# Designing a minibinder against a phage minor tail protein

The target is the minor tail protein of an unclassified Rogerhendrixvirus, or possibly one domain of it.

Target sequence: MNGAAPAAYQKLPVVVHAVQWQGDNLEVVQQFVGIMTNMDGDASTVRFEPPGAVDDEGEVIWDDGLAHLWVEANLAWLPIELGEWILKDRLGFYPCKDEMFQTTYREADL

Starting binder: SEFTREDLANLSPEELARLAETARELARRSPPDARIDGFSPARLERALQRDYRRAENGRPFDPRSFSGLSLEQAARLIARLRRIGEARRR

Computed backbone of the complex, before any changes:
């Protein structure tokens, strides 16, 4: 009796939109990722904050010198290094290191 | 008894102050390279002091205090810290 044997499969291609964090393109990145509403619904913040971001009382939020991205799928803010890519798919925005991006993605022909 | 991300967002100033004190004591007793879910106890104290000041001033909870963790992970971390503080008081 034959059971199902292993076979080779290839994943369907996925097209995503992406922008690289370059340090000097804050407005572009922030426009790309847009805003989120806080848990109480009474304030909005941009999903991407630059290094040295301060809160509404002037206090530095993070002490790591990095930008930070809200990643909805993880329900987490994550640190973003200079040169890291921010990708968008159906589930939202997520980061990708430059080395991984260069080996995994190429510009789409559209 | 499960401590949720909603519970984290609604901690009172009194609760936050107690948690910050527990984190401060942990920082004093821990090696400088100790980590709890990627947070040093000193960083955890700073995050909780920020949360405390915001709560005292009537500001909404700001999840940016726990960057590097999901809110579920942050809630579990805080639940653990709460248990540490309770055990110490016994």

All structures and binding effects described here are predicted by computer rather than measured in a laboratory.

## Mutant 1: R59K

Q: Binder loop residue R59 forms salt bridges with target D56 and E57 and rests against E57. What does R59K do?

A: Predicted affinity is essentially unchanged, so the starting design remains the running best. Lysine keeps the salt bridges and lies against both acids, suggesting that either long, positive side chain can serve here.

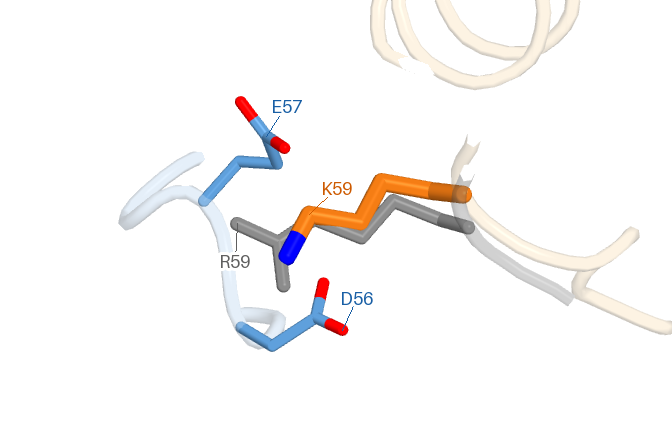
R59K beside target D56 and E57, with the old side chain gray, the new one orange and target residues blue. Throughout, dashed lines are the polar contacts of just the one model drawn; some don't hold up in repeat predictions, and the text doesn't count them.

## Mutant 2: A9K

Q: A9, in the binder's first helix, has no lasting contact with the target. How does A9K fare?

A: Predicted affinity holds level, and the edit is not kept. K9 reaches target D40 to form a salt bridge, but this brings no evident benefit in this design.

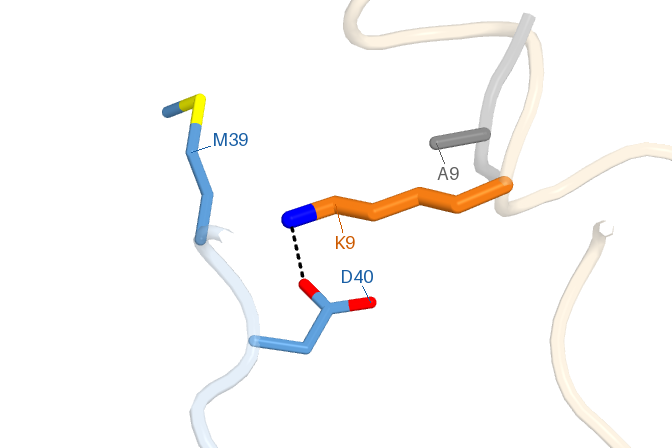
A9K with target M39 and D40.

## Mutant 3: F61K

Q: Binder loop residue F61 makes no steady target contact. What follows from F61K?

A: Predicted affinity falls sharply, and the mutant cannot be placed reliably on the target. Interface contacts do not explain this. The aromatic ring may support the binder's own loop in a way that charged lysine cannot.

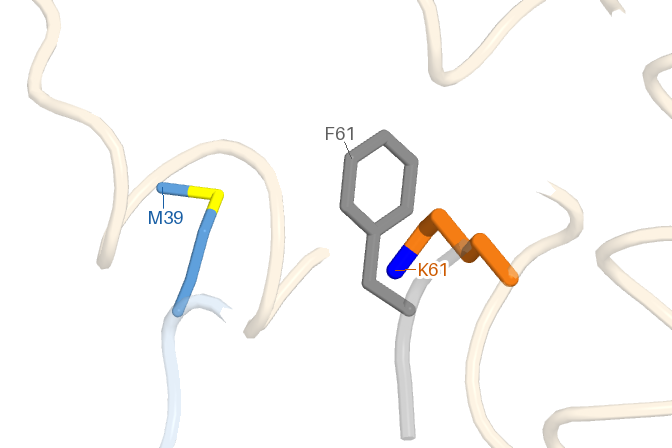
F61K, overlaid on the earlier design's pose, with target M39.

## Mutant 4: D51Q

Q: D51, in the binder's third helix, does not consistently touch the target. What is the effect of D51Q?

A: The edit is predicted to boost binding, and this mutant becomes the running best. Q51 makes no steady contact either. Elsewhere, binder S70 settles against target L75, while binder S67 loses its contacts with target W62 and W77. Removing a negative charge may make the helix a better match for the target's acidic loop.

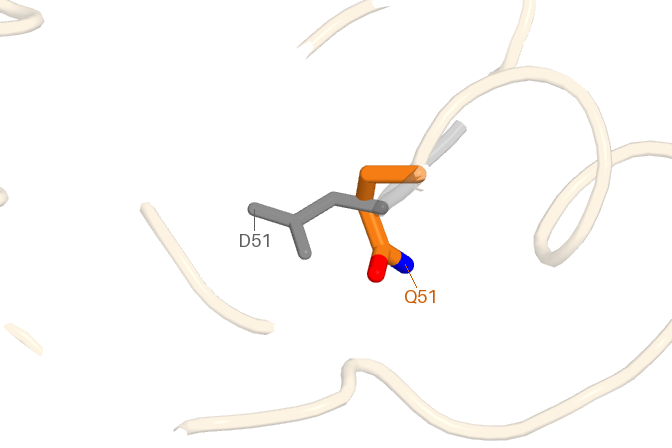
D51Q, with no target residue close enough to be drawn.

## Mutant 5: R64Q

Q: Binder loop residue R64 pairs with target E49, lies against target I61, W62 and W77, and has a backbone hydrogen bond with W62. What happens with R64Q?

A: Predicted affinity decreases steeply, and no dependable binding pose emerges. Shorter, neutral glutamine probably cannot replace arginine's combination of a salt bridge and broad contact with hydrophobic side chains.

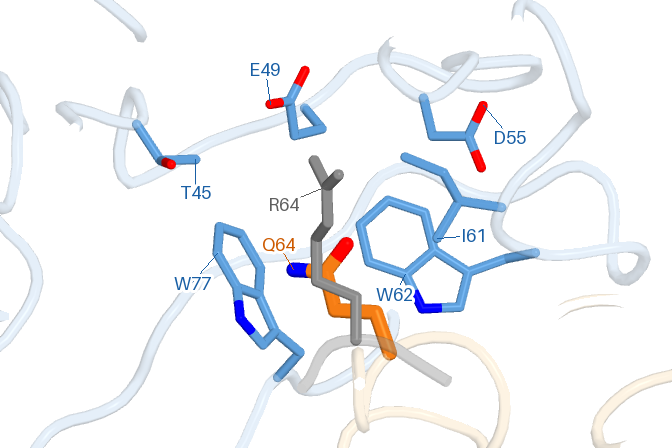
R64Q, overlaid on the earlier design's pose, with target T45, E49, D55, I61, W62 and W77.

## Mutant 6: R53H

Q: R53, in the binder's third helix, forms a salt bridge with target E59. Where does R53H lead?

A: Predicted affinity stays about the same, and R53 is retained. Histidine gives up the salt bridge and only grazes target E57, so that charge pair appears dispensable in this design.

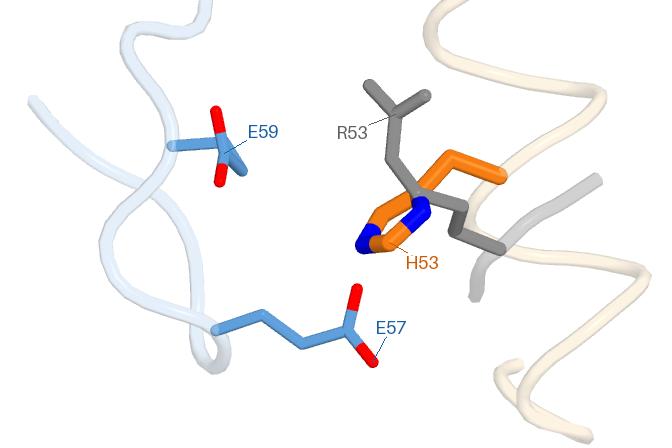
R53H with target E57 and E59.

## Mutant 7: A9K

Q: Binder A9 still has no steady target contact in the running best, which carries D51Q. What does A9K do here?

A: Predicted affinity rises, making D51Q/A9K the running best. K9 forms a salt bridge with target D40, as in mutant 2, and now also packs against it. The closer fit may account for the different outcome, though the contacts do not show how D51Q would enable it.

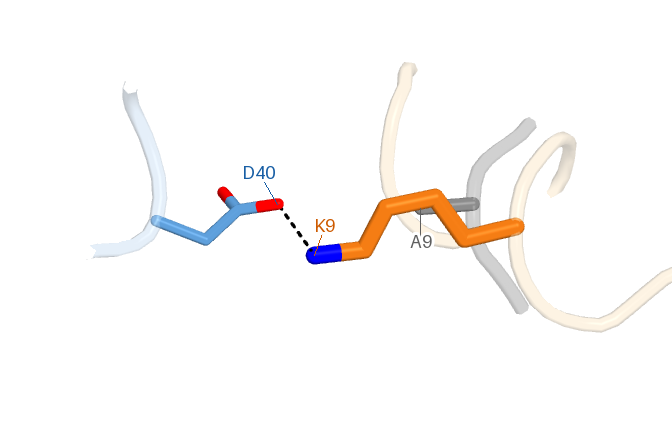
A9K with target D40.

## Mutant 8: P63E

Q: Binder loop residue P63 touches target W77 in the starting design but has no steady contact in the running best. How does P63E affect binding?

A: Predicted affinity increases, and D51Q/A9K/P63E becomes the running best. E63 packs against target M39, although it also sits near the like charge of target D40. The added packing, or a loop freed from proline's constraint, may outweigh that repulsion.

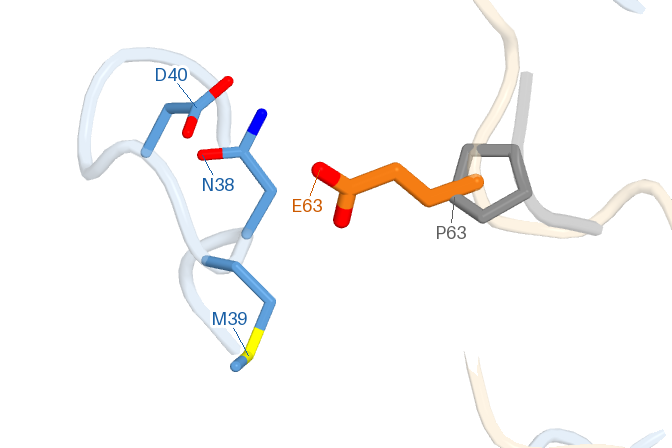
P63E with target N38, M39 and D40.

## Mutant 9: R50N

Q: R50, in the binder's third helix, makes a salt bridge with target D55 and rests on target E59 and I61. What comes of R50N?

A: The edit is predicted to diminish binding greatly. N50 only brushes D55 and E59, and binder R53 switches its salt bridge from target E59 to E57. Asparagine likely lacks both the reach and the charge this site needs.

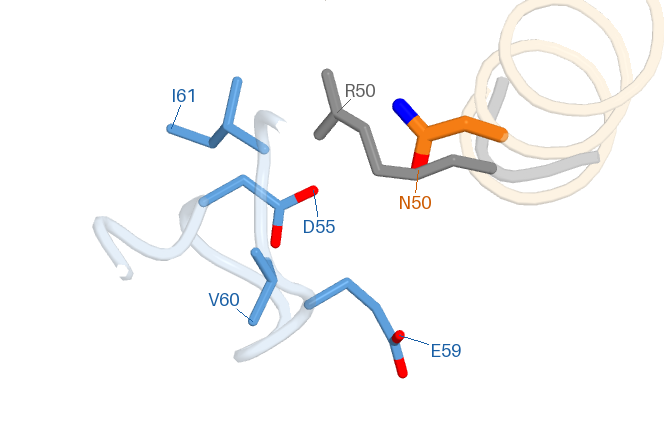
R50N with target D55, E59, V60 and I61.

## Mutant 10: R53W

Q: Binder R53 now packs against target E59 as well as pairing with its charge. What does R53W bring?

A: Predicted affinity falls a long way. W53 finds no steady contact, binder K9 loses its salt bridge with target D40, and binder N57 parts from target E57. Since histidine is tolerated in an earlier design, tryptophan's bulk may matter more than the lost charge.

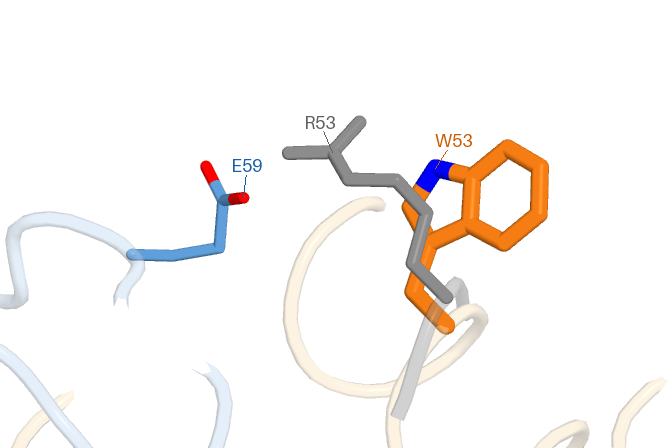
R53W with target E59.

## Mutant 11: S67L

Q: Binder loop residue S67 nestles against target H68 and hydrogen-bonds to it. How does S67L turn out?

A: Predicted affinity decreases drastically, leaving no reliable pose. Leucine's side chain cannot form that hydrogen bond and may be too large for the space.

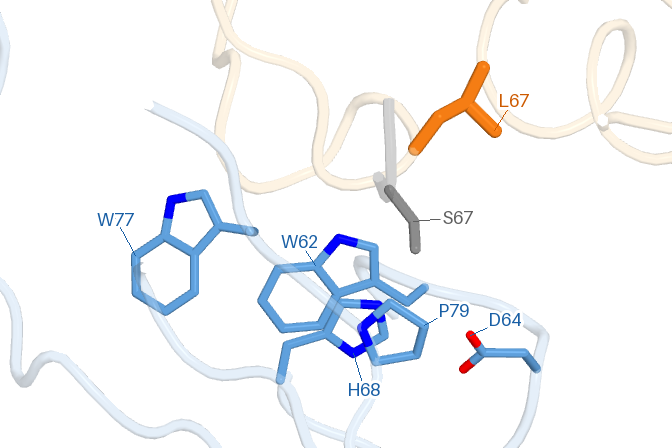
S67L, overlaid on the earlier design's pose, with target W62, D64, H68, W77 and P79.

## Mutant 12: R59N

Q: In the running best, binder R59 lies against target E57 and forms a salt bridge with it. What is the result of R59N?

A: A large fall in affinity is predicted. N59 still touches E57, but a hydrogen bond replaces the salt bridge, and binder N57 loses its hold on the same glutamate. Together with the tolerated R59K, this suggests a need for a long, positive side chain.

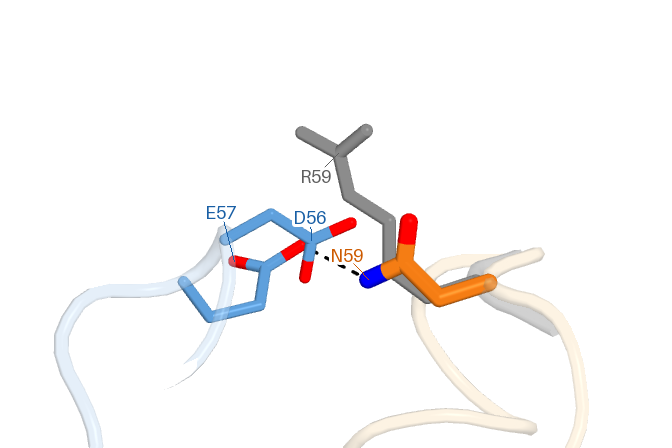
R59N with target D56 and E57.

## Mutant 13: N57K

Q: N57, in the binder's third helix, touches target E57 and hydrogen-bonds to it. What does N57K change?

A: The edit is predicted to diminish binding and is discarded. K57 forms a salt bridge with E57, but the hydrogen bond and packing disappear. With binder R59 already pairing with this glutamate, a compact polar neighbour may be more useful than another positive charge.

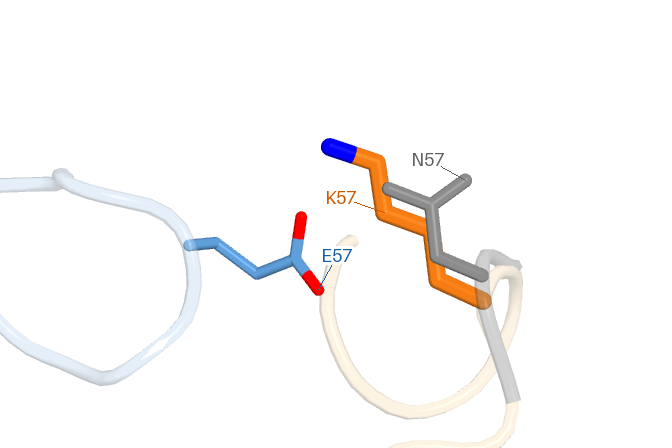
N57K with target E57.

## Mutant 14: R50M

Q: Binder R50 pairs with target D55 and lies against target E59 and I61. How does R50M compare?

A: Predicted affinity decreases substantially. Methionine packs against D55 and I61, and binder R46 gains a hydrogen bond to the backbone of target V60. Both R50M and R50N lose the D55 salt bridge, so the charge seems to matter even when packing remains.

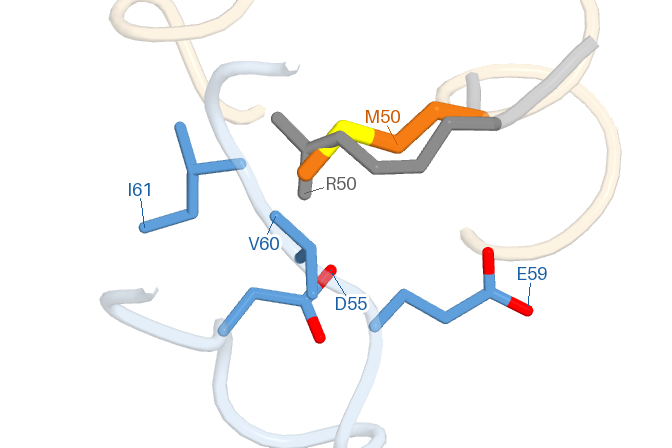
R50M with target D55, E59, V60 and I61.

## Mutant 15: G68L

Q: Binder loop residue G68 forms a backbone-to-backbone hydrogen bond with target W77. What happens with G68L?

A: Predicted affinity falls markedly. The backbone bond survives and leucine reaches target P79, but binder S67 loses its hydrogen bond to target H68. The added side chain may distort a loop shape that relies on glycine.

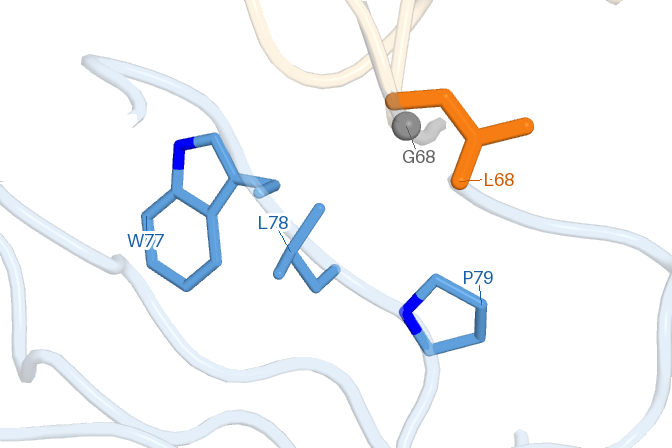
G68L with target W77, L78 and P79.

## Mutant 16: S67K

Q: Binder S67 sits against target H68, joined to it by a hydrogen bond. What is the effect of S67K?

A: The edit is predicted to diminish binding severely, with no trustworthy pose. Polar lysine and nonpolar leucine both fare badly here, which points to a need for serine's small size or precisely placed hydroxyl.

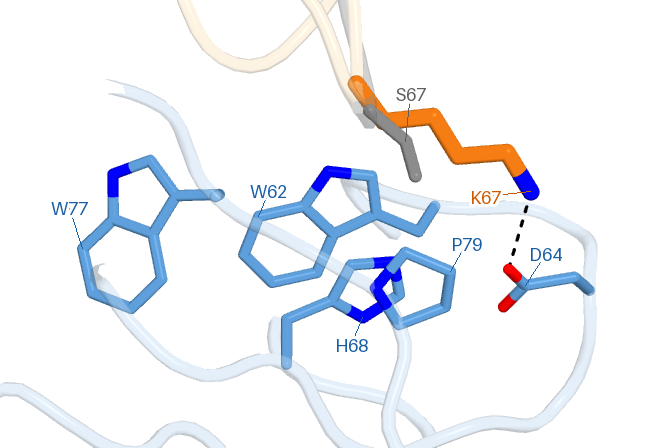
S67K, overlaid on the earlier design's pose, with target W62, D64, H68, W77 and P79.

## What this target wants from a binder

The best design overall is mutant 8, carrying D51Q/A9K/P63E. Its predicted affinity is far above that of the start, and its interface is modelled with confidence.

Final binder: SEFTREDLKNLSPEELARLAETARELARRSPPDARIDGFSPARLERALQRQYRRAENGRPFDERSFSGLSLEQAARLIARLRRIGEARRR

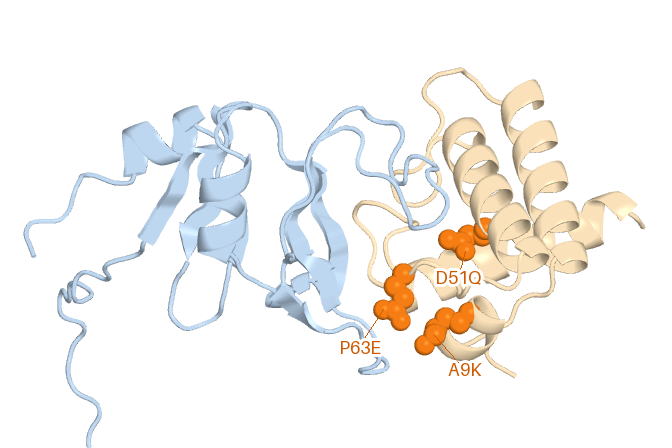
The final complex, with the target pale blue, the binder pale orange and the side chains that differ from the start as orange spheres.

The predictions favor long, positive side chains facing the target's acidic loop. Binder R50 pairs with target D55, and binder R59 with target E57; lysine also serves at 59 in the starting design. Binder R43, R46 and R54 add salt bridges but are not tested by edits.

Beside the target's tryptophans and H68, the predictions favor keeping binder R64 for both charge and packing, S67 for its compact hydrogen bond, and G68 for its close backbone approach. They also favor N57 and F61, along with neutral Q51, K9 beside target D40, and E63 against target M39.

Edits to avoid are those that remove the charge at binder positions 50, 59 or 64, add bulk at 67 or 68, or place tryptophan at 53 or lysine at 57 or 61. Even on this acidic surface, a new salt bridge does not guarantee higher predicted affinity.